The starting design is a 73-residue minibinder modelled against a CmcI family methyltransferase from Flavobacteriaceae.

Target: MKNPLKGGESLRMWKKYFQFAKIFSIDIHDKSALQEQNIKIFKGNQVDKDFLEDVCNEIGEIDIVIDDGSHMNEHVIESFKILFPKLKDGGIYVVEDTQTSYWEHYGGDSKDLRNPKTMMNFFKSFTDSLNNQEFIIPNYEQTYFDKKIVSMHFYHNLIFIYKGNNNEKSNIVVDNKL

Starting design: GIWFLNREGVIRAAKELIREELEELEDSDDEEDEELKEDLERILESPEDNFFEAFFFFLLGDGDEFRRRFRFR

The two are predicted to dock like this:
């Protein structure tokens, strides 16, 4: 994980960014030494729901969330469940360093690549959510994620999850019946 | 930590960086530079989501990582 305030071309990007916007951040450790006029860092736990709600209320509209936190599988999953609903439509959720999905110390699993407790399998399950209008399941009720995830991009060690309205109808299936 | 960024800020910053890169490539007739120029022009005409991923990859690894990730297809 690179410090977004360091590096050559990253610095060029930051200079452009700060013309238009600020950064907010959460860290379990006291990072007050990094705070500047354009950067505010809240000290707290990424799985503390009340804390996260207070942070989101202070920020206001939430456009982009980047999880570069503990990288523990349980934490990544729980933070996503709390924070993704707080994103604005058109918002983007990013999970960094997803390699910990395969590392046991972080709650990952390389022996069973289908272990449902890993972040990778949690996020992969939303590929079904993207296609939920095609299900043949009588009386199916859409989940929140069925309705609000519009695309996902998986890269080596990275996942981007895009929020919007996943409401394009099936060409064939009506009300999850043929 | 967890970071919260502004989408409009990211998109504007990425667009400005891409325009600067295109200006630096303007006088080159190197074949690789022409391919990069065409890729960057295509990105500038793309939906706004592509600019977020460009900005993000600059944050991760500078311009080399950006070129590696967005020189595809």
């Amino acid at each position: 994980m690179k410090n977004p305030l360091k590096g050559g071309e990253s610095l060029r990007m930051w200079k452009k960014y700060f013309q238009f916007a600020k950064i907010f951040s959460i860290d379990i450790h006291d990072k007050s030494a990094l705070q500047e006029q354009n950067i505010k860092i809240f000290k707290g736990n990424q799985v503390d729901k009340d804390f996260l709600e207070d942070v989101c209320n202070e920020i206001g509209e939430i456009d982009i969330v980047i999880d570069d936190g503990s990288h523990m599988n349980e934490h990544v999953i729980e933070s996503f469940k709390i924070l993704f609903p707080k994103l604005k439509d058109g918002g983007i959720y990013v999970v960094e360093d997803t390699q910990t999905s395969y590392w046991e110390h972080y709650g990952g699993d390389s022996k069973d690549l289908r272990n449902p407790k890993t972040m990778m399998n949690f996020f992969k399950s939303f590929t079904d959510s993207l296609n939920n209008q095609e299900f043949i399941i009588p009386n199916y009720e859409q989940t929140y994620f069925d309705k609000k995830i519009v695309s996902m991009h998986f890269y080596h060690n990275l996942i981007f999850i895009y929020k919007g309205n996943n409401n394009e109808k099936s060409n064939i299936v009506v009300d999850n019946k043929l | 930590g967890i970071w919260f960024l502004n989408r409009e800020g990211v998109i504007r910053a990425a667009k400005e960086l891409i325009r600067e890169e295109l200006e630096e490539l303007e006088d080159s007739d190197d074949e690789e530079d022409e391919e990069l120029k065409e890729d960057l022009e295509r990105i500038l005409e793309s939906p706004e989501d592509n600019f977020f991923e460009a900005f993000f990859f600059f944050l991760l690894g500078d311009g080399d990582e950006f070129r590696r990730r967005f020189r595809f297809r």

The binder's opening strand pairs with the target's strands around Phe24 and Ile66. Its first helix lies along the target helix bearing Tyr17, and its third covers the sheet around Phe160. Every structure and change in binding here comes from computation, not measurement.

## Trial 1: A13L

Problem: Is the A13L variant predicted to hold the target more tightly?

Solution: Seemingly not; its grip loosens. Ala13, in the binder's first helix, nestles against target Lys16 and Tyr17. Leucine keeps only Tyr17, and binder Asn6 loses its hydrogen bond to that residue, suggesting crowding.

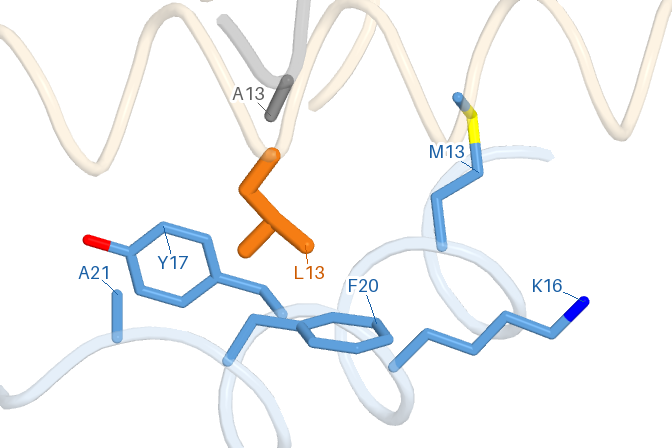
A13L, old side chain gray and new orange, with target residues including Lys16 and Tyr17 in blue. In every panel, a dashed line is a polar contact in that particular model; the text follows the consensus of the predictions, so the two can differ.

## Trial 2: E8K

Problem: Should E8K be considered a downgrade from the running best?

Solution: Yes, a predicted downgrade. Neither side chain at this first-helix position steadily touches the target. The charge reversal comes with a shifted pose, but direct contacts do not explain why.

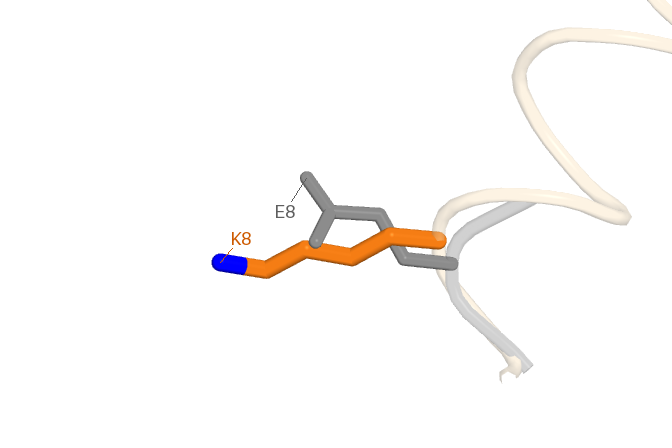
E8K, with no target residue close enough to draw.

## Trial 3: W3F

Problem: Would W3F make modelled binding worse or better?

Solution: Worse. On the binder's strand, Trp3 rests against target Pro4, Ile23 and Ser25. Phenylalanine keeps Ser25 and the backbone pairing, but trades Pro4 and Ile23 for Ile66. The smaller ring probably covers this surface less well.

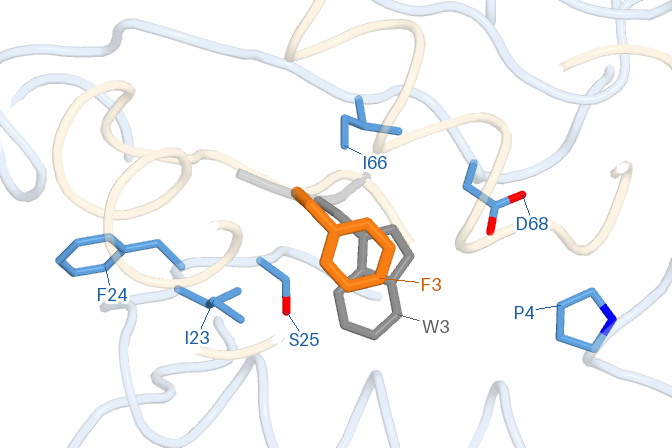
W3F beside target Pro4, Ile23, Ser25 and Ile66.

## Trial 4: F58H

Problem: What does F58H do to predicted affinity?

Solution: It leaves it about the same. Third-helix Phe58 touches target Met13 and hydrogen-bonds through its backbone to Ser10, whereas histidine only grazes Glu9. A new salt bridge from binder Glu24 to target Arg12 may help compensate.

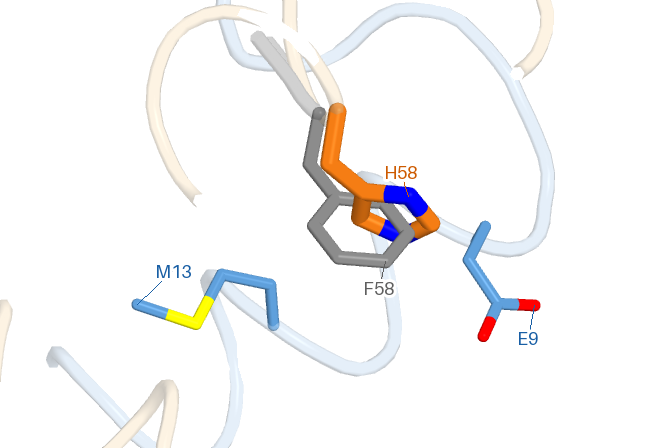
F58H near target Glu9 and Met13.

## Trial 5: R7G

Problem: Suppose someone swaps in R7G. Is that an upgrade?

Solution: No, a predicted downgrade. Arg7, in the first helix, leans on target Asp63 and hydrogen-bonds to the backbone of Gly90. Glycine retains only a backbone bond to Asp63, and its flexibility may also unsettle the helix.

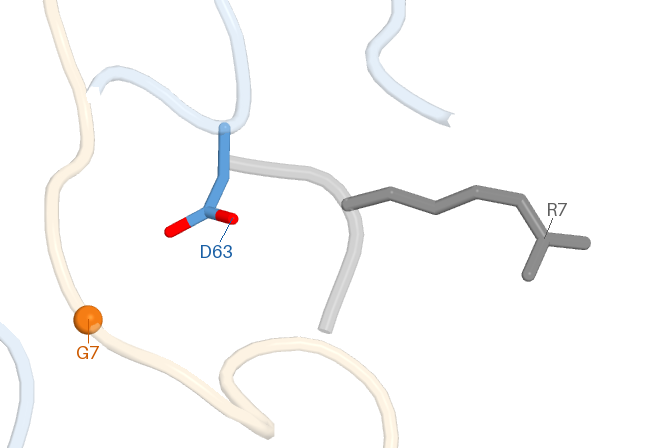
R7G beside target Asp63, with the old binder laid onto the new pose.

## Trial 6: L5V

Problem: What consequence does L5V have for binding?

Solution: Computed binding weakens. From the strand, Leu5 reaches target Trp14, Tyr17, Ile23, Ile64 and Ile66. Valine keeps only Ile23 and Ile64, and seems too short to fill this hydrophobic pocket.

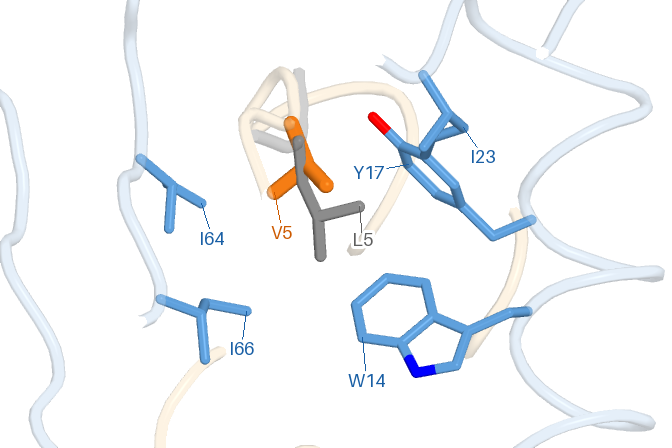
L5V among target Trp14, Tyr17, Ile23, Ile64 and Ile66.

## Trial 7: F4Y

Problem: Does the F4Y variant grip more tightly?

Solution: Seemingly not; it fares far worse in the prediction and has no reliable placement. The strand's Phe4 sits among target Phe24, Ile26, Val55, Ile59, Ile62, Val65 and Leu83. This oily pocket plausibly offers neither room nor a partner for a hydroxyl.

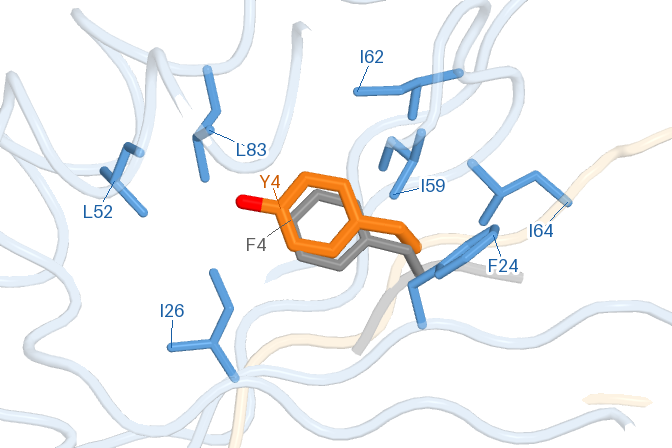
F4Y among target Phe24, Ile26, Ile59, Ile62 and Leu83.

## Trial 8: F52D

Problem: Is F52D a step down from the running best?

Solution: No, a predicted upgrade, and it is carried forward. Third-helix Phe52 lies against target Ile64, Ile92, Val94 and Phe160; aspartate instead hydrogen-bonds to Tyr162. Nearby binder residues also change partners, so the gain may reflect the helix reseating as well as the new bond.

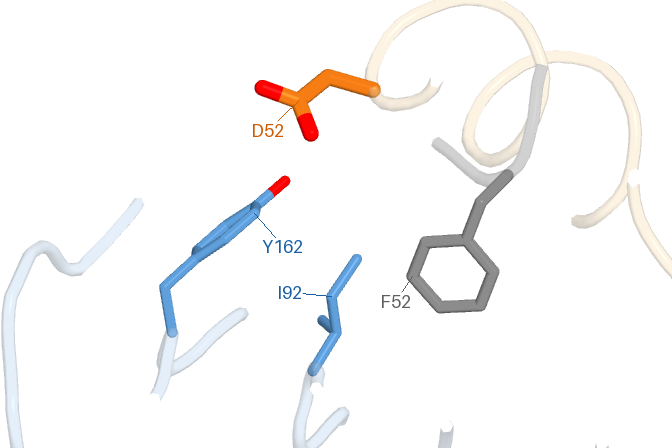
F52D near target Ile92 and Tyr162, with the old binder laid onto the new pose.

## Trial 9: F56K

Problem: Hypothetically, would F56K make binding worse or better?

Solution: Better, by prediction, so it joins the running best. Phe56, a helical turn beyond Asp52, now touches target Tyr155 and Phe160. Lysine preserves that packing and adds hydrogen bonds to His153, Tyr155 and Tyr162. Its long stem and charged tip apparently suit these aromatic, partly polar neighbours.

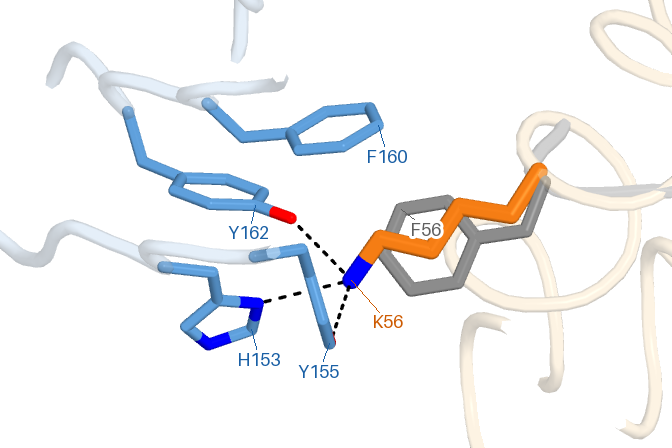
F56K with target His153, Tyr155, Phe160 and Tyr162.

## Trial 10: N6S

Problem: What does N6S do to computed affinity?

Solution: Very little. Asn6, in the loop after the strand, hydrogen-bonds through its backbone to target Tyr17. Serine adds a side-chain bond there, but binder Leu5 loses its backbone bond to target Asp63, perhaps cancelling the benefit.

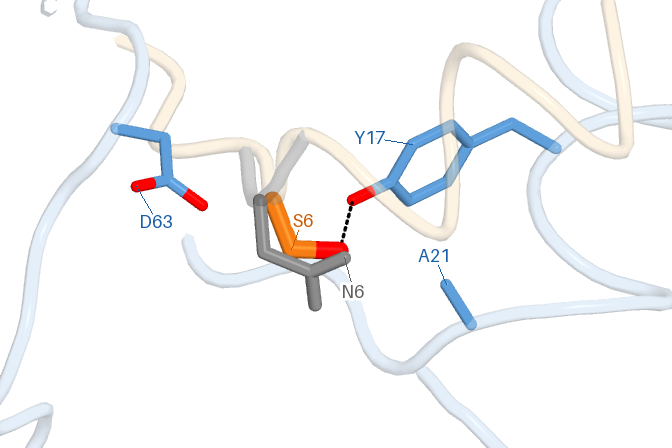
N6S near target Tyr17, Ala21 and Asp63.

## Trial 11: I11L

Problem: Would swapping in I11L be an upgrade?

Solution: No, more of a wash in the model. These similar hydrophobic residues occupy a first-helix position where neither makes lasting contact with the target.

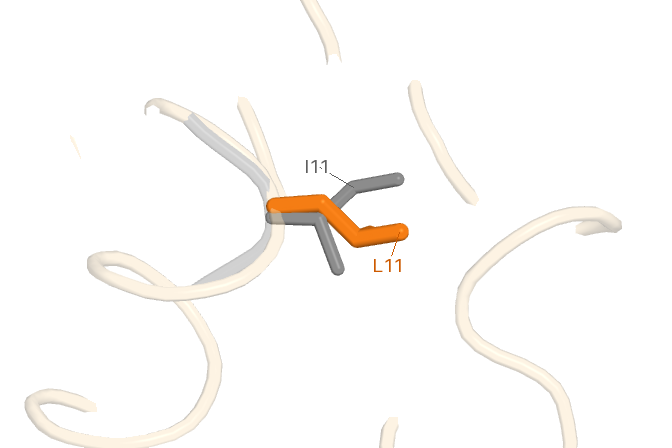
I11L, with no target residue near enough to show.

## Trial 12: L59F

Problem: How does L59F affect binding?

Solution: Predicted binding is essentially unchanged. Third-helix Leu59 touches target Phe160, while phenylalanine meets Ile66, Val94, Glu96 and Leu158 instead. The broader contact brings no evident reward.

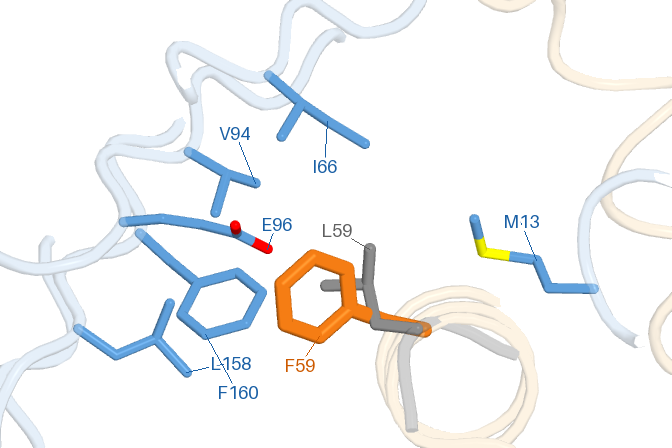
L59F among target Ile66, Val94, Glu96, Leu158 and Phe160.

## Trial 13: S46N

Problem: Does the S46N variant hold on more tightly?

Solution: Seemingly not; its modelled grip stays similar. Neither polar residue in this binder loop engages the target steadily, which probably explains the indifference.

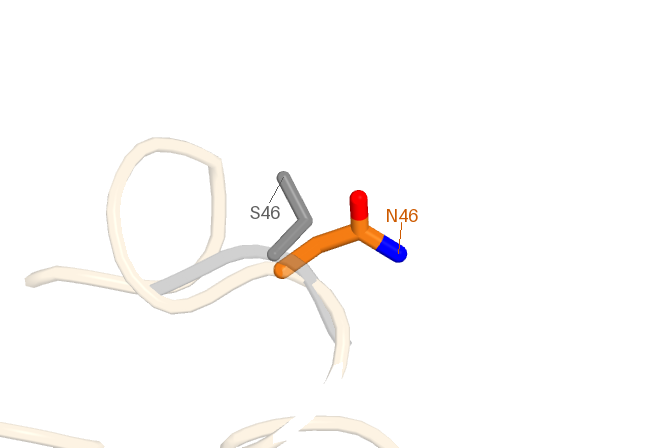
S46N, with no target residue within drawing range.

## Trial 14: L60V

Problem: Should L60V count as a downgrade?

Solution: No, a predicted upgrade, and the mutation is kept. In the running best, third-helix Leu60 has no steady target partner, and valine merely brushes target Glu9 and Met13. Such faint contacts do not explain the gain.

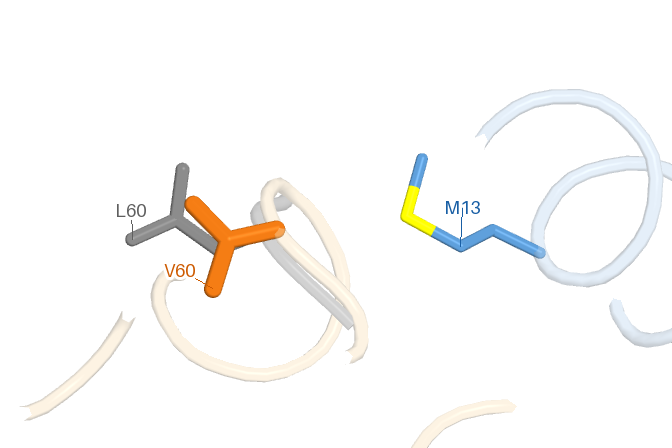
L60V near target Met13.

## Trial 15: L59F

Problem: With Val60 in place, would L59F make binding worse or better?

Solution: Neither, the prediction says. The ring again trades target Phe160 for Ile66, Val94, Glu96 and Leu158, so shortening its neighbour does not appear to change the exchange.

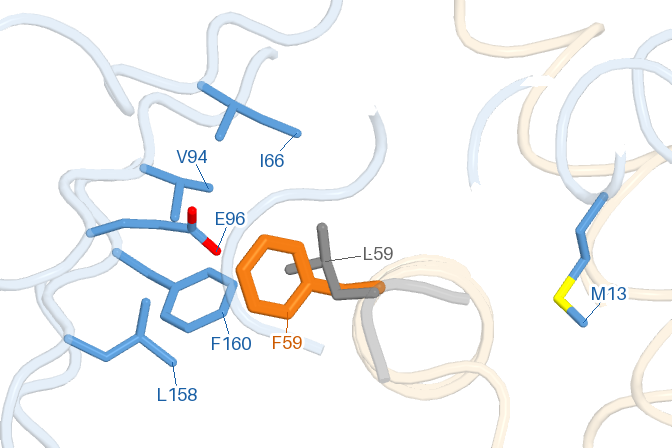
L59F with target Ile66, Val94, Glu96, Leu158 and Phe160.

## Trial 16: N6S

Problem: What does N6S do to affinity now that Val60 is present?

Solution: Predicted affinity holds about level. Serine again adds a bond to target Tyr17. Binder Leu5 gains contact with target Ile66 but loses its backbone bond to Asp63, apparently an even trade.

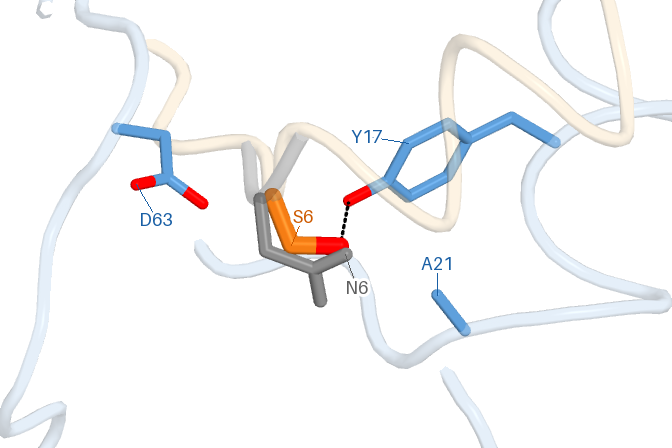
N6S beside target Tyr17, Ala21 and Asp63.

## Trial 17: I11L

Problem: Suppose I11L goes into the current running best. Is that an upgrade?

Solution: No, a computed wash. As before, neither isomer has a stable partner on the target.

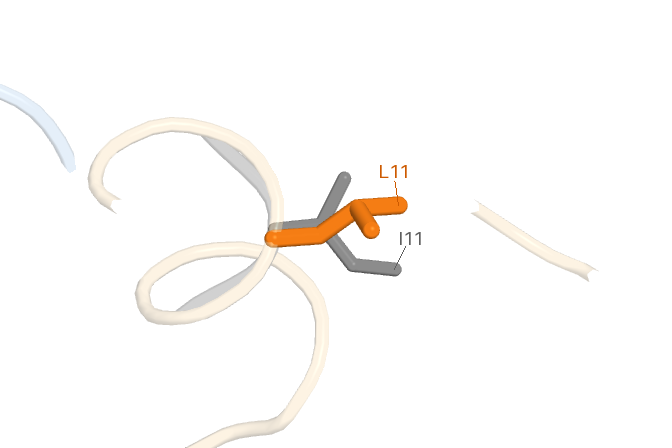
I11L, with no target residue close enough to appear.

## Trial 18: F51H

Problem: What consequence does F51H have for binding?

Solution: Predicted binding becomes far weaker. Third-helix Phe51 rests on target Ile64 and Ile92. Histidine abandons them to hydrogen-bond with Asp63, the pose shifts, and binder Leu5 and Asn6 lose target Tyr17. A polar ring seems a poor substitute for this hydrophobic anchor.

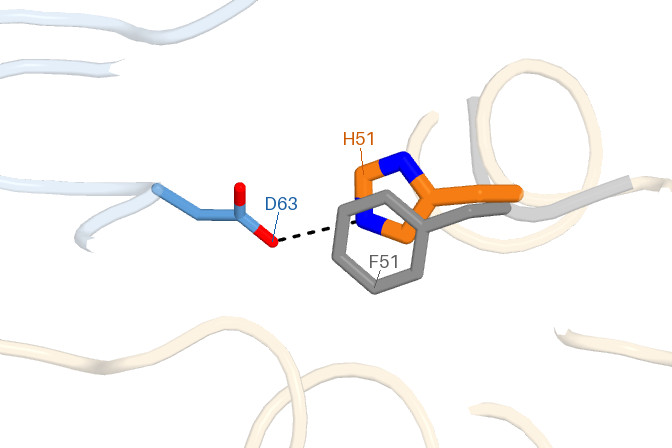
F51H beside target Asp63, with the old binder laid onto the new pose.

## What the target wants

The overall best design carries F52D+F56K+L60V. It is predicted to bind far better than the starting design, with a confidently modelled interface.

Final design: GIWFLNREGVIRAAKELIREELEELEDSDDEEDEELKEDLERILESPEDNFDEAFKFFLVGDGDEFRRRFRFR

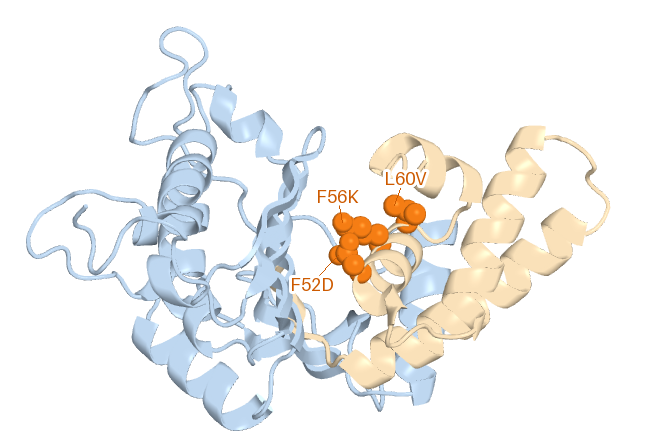
The final complex, target pale blue and binder pale orange, with side chains that differ from the start as orange spheres.

The predictions favor a binder strand that pairs with the target's backbone and carries large hydrophobic side chains: tryptophan at position 3, phenylalanine at 4 and leucine at 5. In the first helix, they favor arginine at 7 beside target Asp63 and a small alanine at 13 against Tyr17.

The third helix does best with mixed chemistry. Binder Phe51 covers the hydrophobic patch at target Ile64 and Ile92, as does the untested Phe55, while binder Asp52 and Lys56 supply hydrogen bonds around target Tyr162. Valine at 60 and glutamate at 8 are preferred for unclear reasons. Binder positions 6, 11, 46 and 59 tolerate the substitutions tried, as does 58, though it was tested only in the starting design.

The predictions discourage shrinking binder residues 3, 5 or 7, enlarging 13 and, above all, putting polar groups on the rings at 4 and 51.